Substitutions in a minibinder against a bacterial MPN domain-containing protein

The target is a bacterial MPN domain-containing protein: MRQSIYRIHFGKMMIILSKIHSSEIQQHSLEAFPFECCGAVIGDVSDDRKHVKELIRLDNQSTENQRRRFMVTDADYQYVETVAKEKKLTLLGFYHSHPNHPAQPSETDLKYAWPFFSYLIQSVYDTTIKDLHSFVLDLDTQQFKEEDVKVSD

The starting binder is: MKEYIMYLAVLAALAKRQGDPVADRFLELLKKVSNGGTWDITEDDIKEFEEIKEEMKRVLREKGVPYPDR

Structure prediction before any mutation:
Amino acid sequence: MRQSIYRIHFGKMMIILSKIHSSEIQQHSLEAFPFECCGAVIGDVSDDRKHVKELIRLDNQSTENQRRRFMVTDADYQYVETVAKEKKLTLLGFYHSHPNHPAQPSETDLKYAWPFFSYLIQSVYDTTIKDLHSFVLDLDTQQFKEEDVKVSD
Amino acid sequence: MKEYIMYLAVLAALAKRQGDPVADRFLELLKKVSNGGTWDITEDDIKEFEEIKEEMKRVLREKGVPYPDR
């Protein structure tokens, strides 16, 4: 008989951002327009909630050749995880913007998706901020499932 | 526990980008313990996660890929 010592719910999680963090994503998206921006999201995980505590811009760590498309490098992973460890936080996922496109993940986004992480997508049209949506890779289907986003405070 | 597994996912993502099969071992263990959105993790599963963690670190060291040590 298999005896569990942890029972964990990963399904139906939501990601919670403060108004300040939501504004930081929006500002980064506007600054990068018409190019994609990206960054990391770190914070805490409770039973069914991802609580964002800090954002880390990755474009400021990138070379000029990376400004055209969201792309997390090996160095980005290391950097973000080191920052999260120092702050006693957890890497929750990433954000990137979709200039002049809906907040829906691309084929490329899916190709590079990894389990557990939230993939926040901020749609932006010129100077107009649009929807913010979040997606998580479903291990069973290997497709993105939308994750609920709450902006609070 | 969720935070531990998410850290392992970072190591596995790095190992996967190196083409090493240890990342697939990680994903297989995830699928084994997963039942939709509800996960049942045993002491033996934790031991296997720890073994995979140390192997992922070894692979990354051998390939000269920096990784955060936790």

All structures and binding effects described here are computed predictions, not laboratory measurements.

The first variant carries Asp69→Ala, in a binder loop whose backbone hydrogen-bonds to target Lys85. Predicted affinity is essentially unchanged, and the starting design remains the running best. Alanine keeps the backbone bond, which probably makes the acidic side chain dispensable.

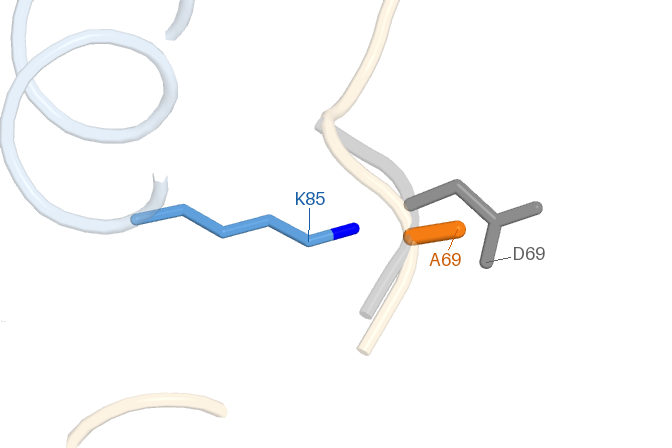
Asp69→Ala beside target Lys85, with the old side chain gray, the new one orange and the target blue. Here and below, any dashes link polar atoms that lie close in one sampled model; the text goes by what most predictions agree on, which may be fewer bonds.

Gly37→Asp and Trp39→Leu come together. The loop glycine forms backbone hydrogen bonds with target Phe10 and Gly11, while the strand tryptophan pairs with target Ile8 and touches Ile8, Phe10, Phe116 and Leu139. The variant scores level with the running best and is set aside. Both positions keep their backbone pairing, and leucine still reaches target Phe10 and Phe116, which may be enough.

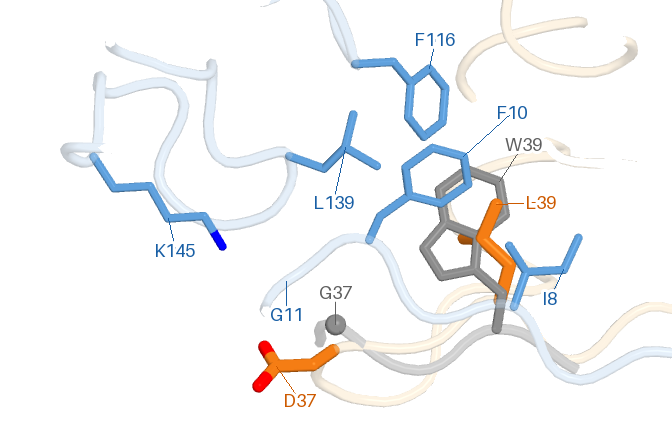
Trp39→Leu and Gly37→Asp with target Ile8, Phe10, Gly11, Phe116 and Leu139.

In the binder's third helix, Glu43→Leu replaces a side chain resting against target Ile5. There is no predicted gain or loss. Leucine meets the same residue, so greater hydrophobicity seems to add little here.

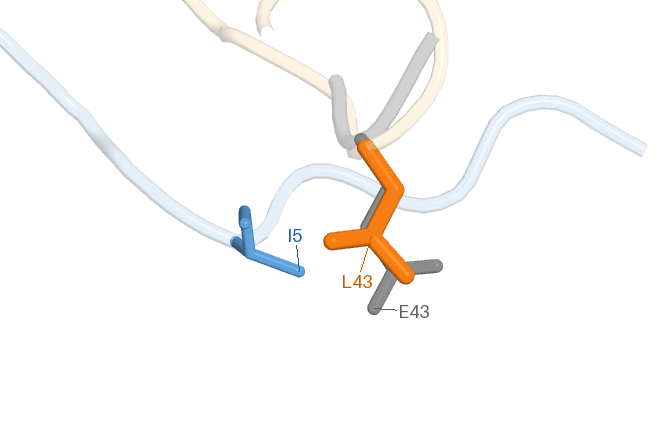
Glu43→Leu beside target Ile5.

Lys2→Arg in the first helix is paired with Leu27→Asp in the second. The lysine touches target Ile8, Phe10 and Val45 and hydrogen-bonds to the His9 backbone; the leucine lies against target Trp114 and Pro115. This variant is a poorer predicted binder. Its placement on the target is too uncertain to describe new contacts. A carboxylate against nonpolar rings is a plausible cause, although the two substitutions cannot be separated.

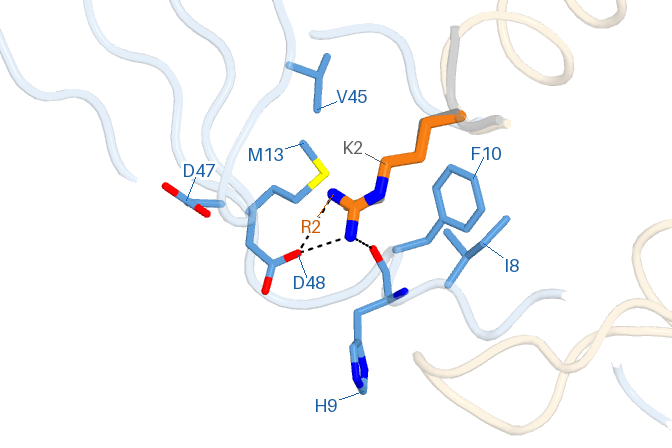
Lys2→Arg with target Ile8, His9, Phe10 and Val45.

Another pair is Leu30→Phe and Arg70→Gly. The second-helix leucine contacts target Pro115, Phe116 and Leu139, and the terminal arginine forms a salt bridge with target Glu81 while leaning on Lys85. Predicted affinity is lower. Phenylalanine loses target Pro115, and glycine gives up the salt bridge and only grazes Lys85. Either change could be responsible.

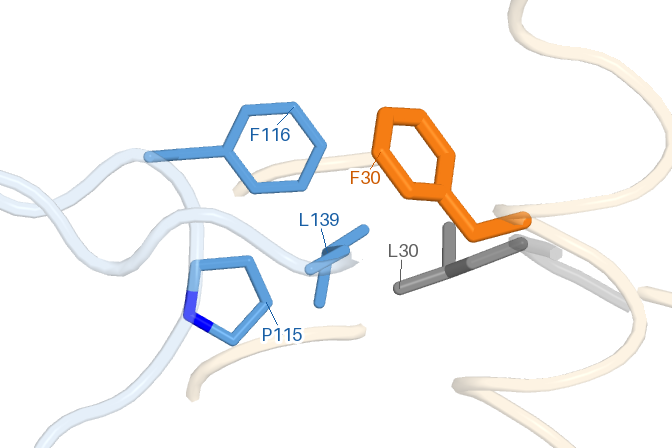
Leu30→Phe among target Pro115, Phe116 and Leu139.

Ile5→Leu alters a first-helix residue that touches target Phe116. The variant is superior by the score and becomes the running best. Leucine reaches target Phe10 as well as Phe116, and further along the helix binder Ala9 and Arg17 gain contacts with target Phe117 and Tyr77, respectively. Moving the side-chain branch away from the backbone may suit both the helix and this aromatic surface.

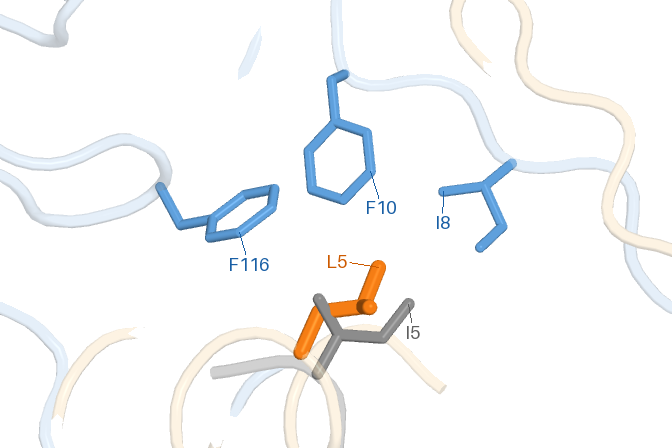
Ile5→Leu with target Ile8, Phe10 and Phe116.

With Leu5 carried forward, Glu3→Tyr replaces a first-helix acid that touches target Val45 and Thr90, hydrogen-bonds to the latter, and sits near the like-charged Asp44. The result is a predicted loss. Tyrosine retains both packing partners and bonds to the target Val45 backbone, but binder Lys2 loses target Val45 and binder Met6 loses target Thr90. The ring may unsettle its neighbors enough to outweigh any relief of repulsion.

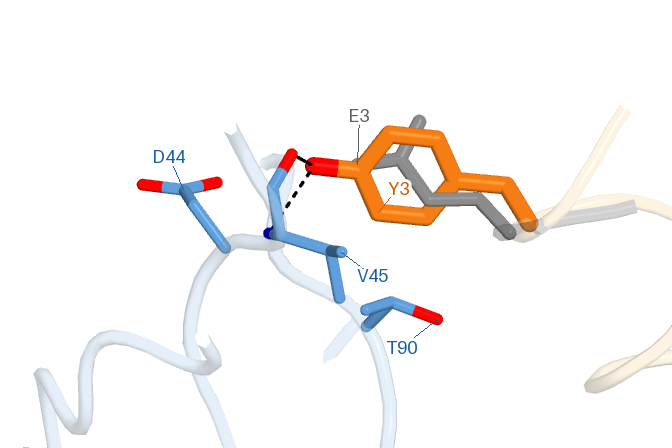
Glu3→Tyr near target Asp44, Val45 and Thr90.

Arg70→Glu reverses the charge of the terminal residue, which bridges to target Glu81, touches Lys85 and bonds to the Leu89 backbone. The variant scores about the same as the running best. Glutamate makes only a backbone hydrogen bond to target Lys85, so the salt bridge appears expendable. This casts some suspicion on Leu30→Phe in the earlier pair, without isolating it.

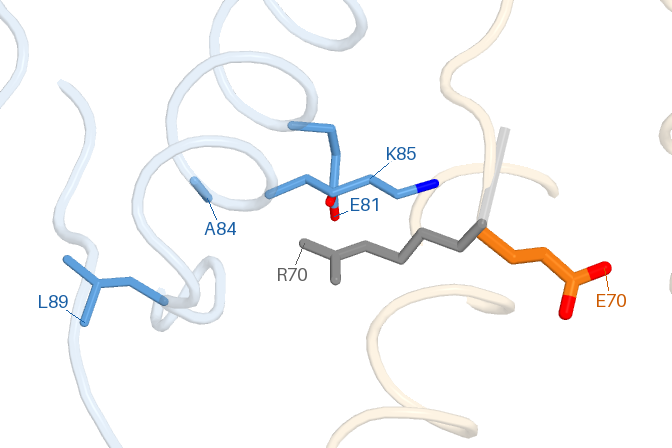
Arg70→Glu with target Glu81, Ala84, Lys85 and Leu89.

In the same tail, Pro68→Val changes a residue that contacts target Glu81. Predicted affinity is higher, and Val68 joins Leu5 in the running best. Valine lies against Glu81, Thr82 and Lys85 of the target helix, probably fitting the nonpolar portions of these side chains better than the constrained proline ring does.

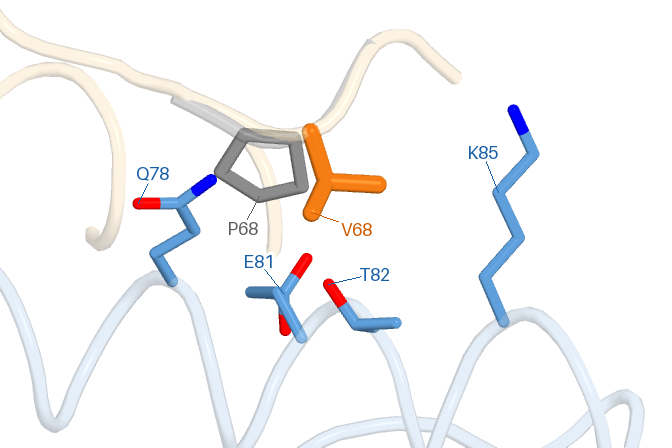
Pro68→Val against target Gln78, Glu81, Thr82 and Lys85.

Asp40→Asn neutralizes a strand residue that forms a salt bridge with target Arg7. Predicted binding holds steady, and aspartate stays. Asparagine hydrogen-bonds to the same arginine, apparently an adequate replacement.

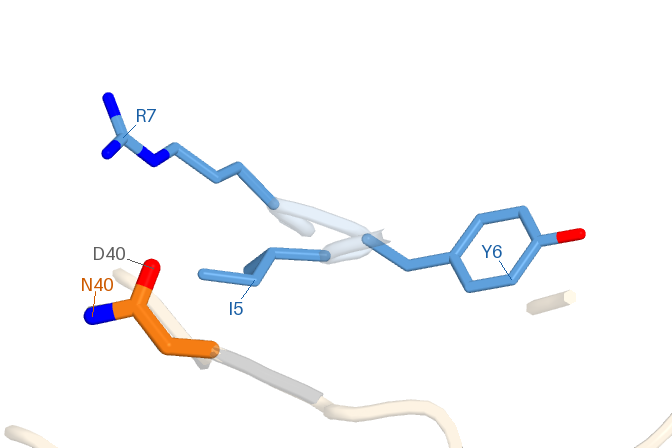
Asp40→Asn with target Ile5, Tyr6 and Arg7.

Lys2→Tyr replaces a residue that now touches target Ile8, Phe10, Met13 and Val45, bonds to the His9 and Asp47 backbones, and bridges to Asp48. The variant is neither superior nor inferior by the score. Tyrosine preserves the nonpolar contacts and drops the polar ones, suggesting that the latter are not essential.

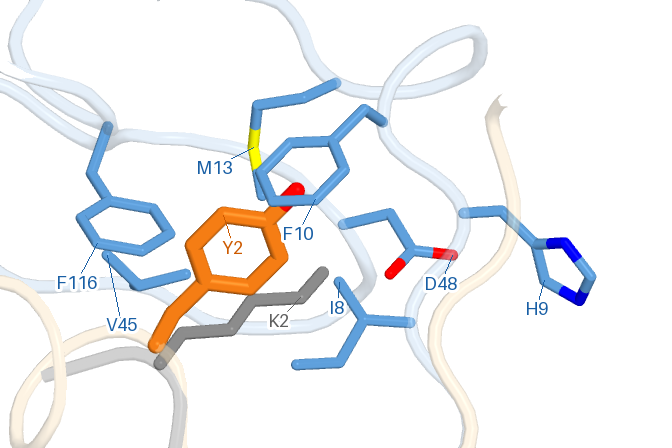
Lys2→Tyr among target Ile8, Phe10, Met13, Val45 and Asp48.

Ala12→Val enlarges a first-helix side chain facing target Trp114. It scores below the running best. Valine still meets the tryptophan, but binder Ala9 loses target Phe116 and binder Lys2 loses its bond to target Asp47. A branched residue may crowd this close approach, and valine is also less suited to a helix.

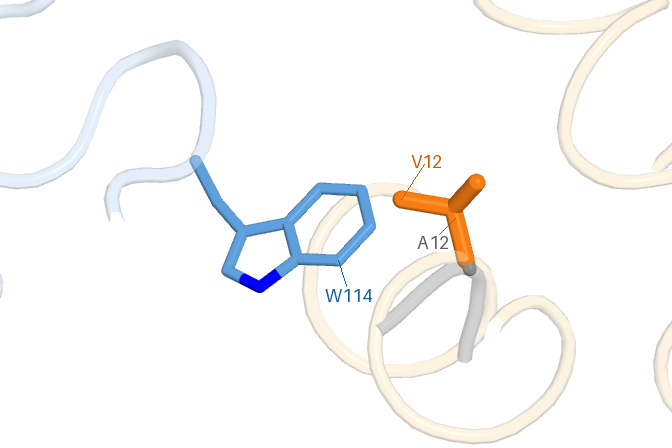
Ala12→Val beside target Trp114.

Glu3→Thr shortens the residue touching target Val45 and Thr90, which in the running best also bonds to the Val45 backbone. Predicted affinity is similar, and glutamate is retained. Threonine keeps both packing contacts without that bond. Set beside the tyrosine variant, this suggests that avoiding bulk matters more here than charge.

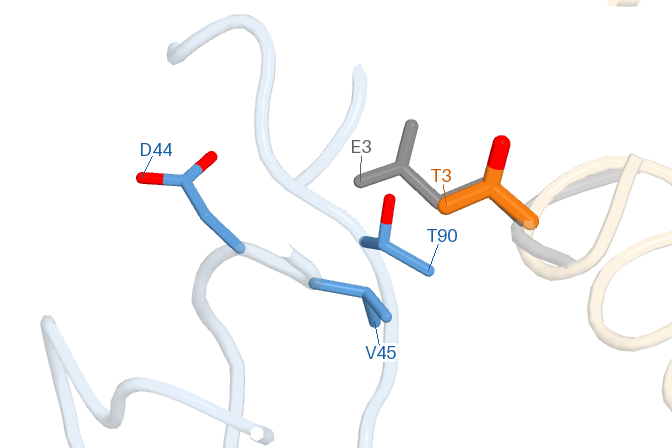
Glu3→Thr near target Asp44, Val45 and Thr90.

Lys2→Ile is combined with Trp39→Leu. The lysine has the mixed polar and nonpolar contacts just described, and the tryptophan touches target Ile8, Phe10, Phe116 and Leu139. This is a better predicted binder, and both substitutions enter the running best. Isoleucine contacts target Ile8, Val45 and Phe116, while leucine keeps the strand pairing and touches target Ile8, Phe10 and Phe116. Binder Ser34 now meets target Leu139, and binder Gly37 and Ile41 gain backbone bonds. The two aliphatic side chains may share this hydrophobic patch more comfortably, but neither is tested alone, so the gain belongs to the pair.

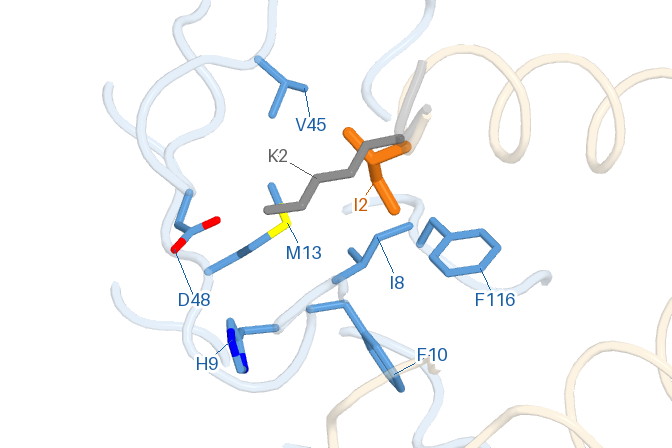
Lys2→Ile with target Ile8, Phe10, Val45 and Phe116.

On the binder strand, Thr38→Leu replaces a residue that touches target Arg7 and hydrogen-bonds to His9. The variant scores alongside the running best. Leucine lies across target Arg7, Ile8 and His9, so added packing may offset the lost bond.

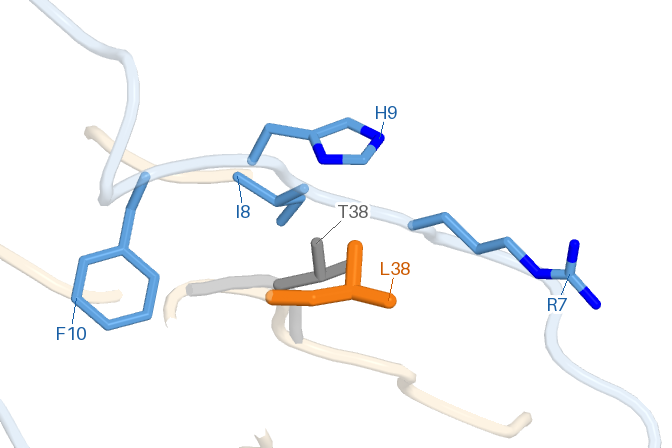
Thr38→Leu along target Arg7, Ile8, His9 and Phe10.

Arg17→Pro accompanies Gly37→Tyr. The first-helix arginine bridges to target Asp74, bonds to the Val72 backbone and touches Thr73 and Tyr77; the glycine pairs with target Phe10 and Gly11. No clear predicted change follows. Proline has no persistent target contact, whereas tyrosine keeps the backbone bonds and rests against target Gly11 and Lys145. The effects may cancel, or both may be small.

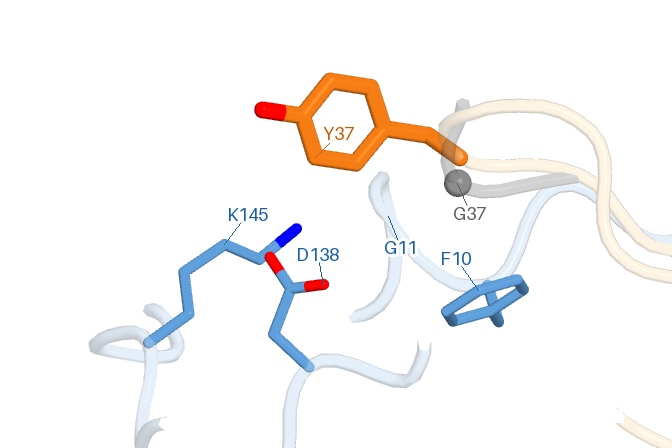
Gly37→Tyr with target Phe10, Gly11, Asp138 and Lys145.

Ala13→Leu lengthens a first-helix residue in contact with target Tyr77 and Trp114. Predicted affinity stays about the same. Leucine keeps both partners while nearby binder residues trade contacts around target Phe117, suggesting that the bulk is accommodated without net benefit.

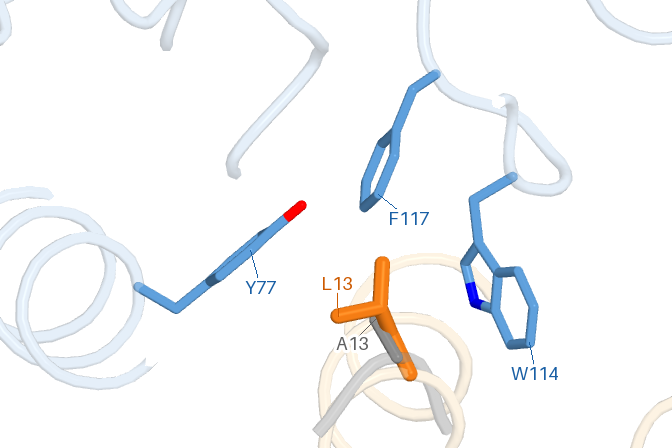
Ala13→Leu among target Tyr77, Trp114 and Phe117.

Thr42→Asp changes a loop residue touching target Gln3. The two designs are comparable by the score. Aspartate instead forms a salt bridge with target Arg2, which may be worth little so near a potentially mobile chain end.

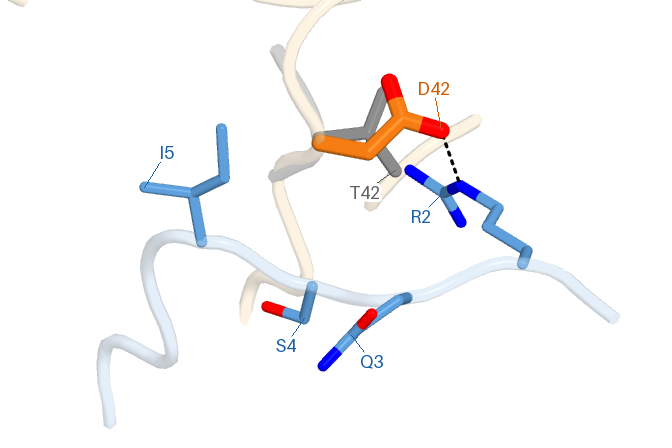
Thr42→Asp near target Arg2, Gln3, Ser4 and Ile5.

Arg17→Ile replaces the arginine that engages target Val72, Thr73, Asp74 and Tyr77. The variant is an equivalent predicted binder, and the running best stands. Isoleucine touches target Asp74 and Tyr77 without the polar bonds, again suggesting that this salt bridge is replaceable.

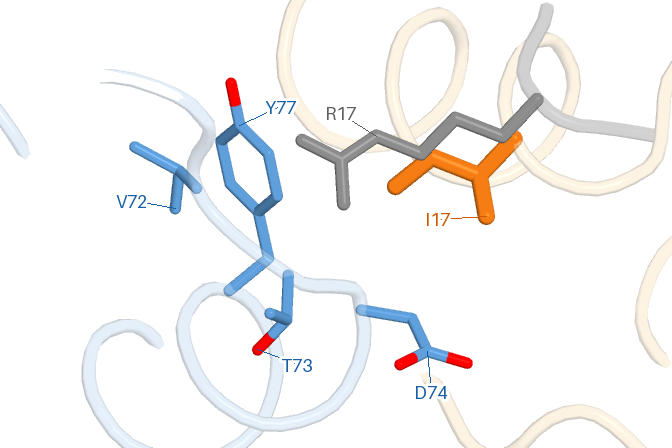
Arg17→Ile with target Val72, Thr73, Asp74 and Tyr77.

The best design overall carries Lys2→Ile, Ile5→Leu, Trp39→Leu and Pro68→Val. It scores far above the start, and its interface is predicted with confidence. Its sequence is: MIEYLMYLAVLAALAKRQGDPVADRFLELLKKVSNGGTLDITEDDIKEFEEIKEEMKRVLREKGVPYVDR

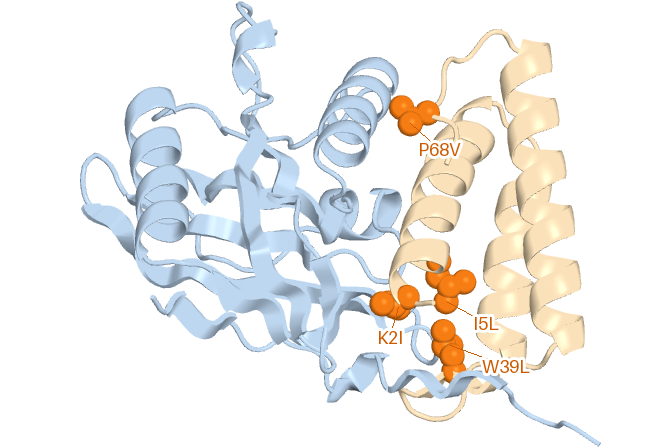
The final complex, with the target pale blue, the binder pale orange and the side chains that differ from the start as orange spheres.

The predictions favor medium-sized aliphatic side chains over the target's hydrophobic patch around Ile8, Phe10, Val45 and Phe116, supplied by binder Ile2, Leu5 and Leu39 alongside the unvaried Met6. Binder Ala12, Leu27 and Leu30 cover the adjoining target loop from Trp114 to Phe116, and binder Val68 extends the interface along the target helix bearing Glu81 and Lys85. Binder positions 37, 39 and 41 pair with the target through their backbones, and this stretch tolerates varied side chains.

The predictions disfavor tyrosine at binder position 3 and valine at position 12, where a small residue appears to fit better. Less certainly, because the evidence comes from paired substitutions, they argue against an acid at position 27 and an aromatic ring at position 30. Adding or removing peripheral salt bridges generally makes little predicted difference; the computed gains accompany closer-fitting nonpolar contacts.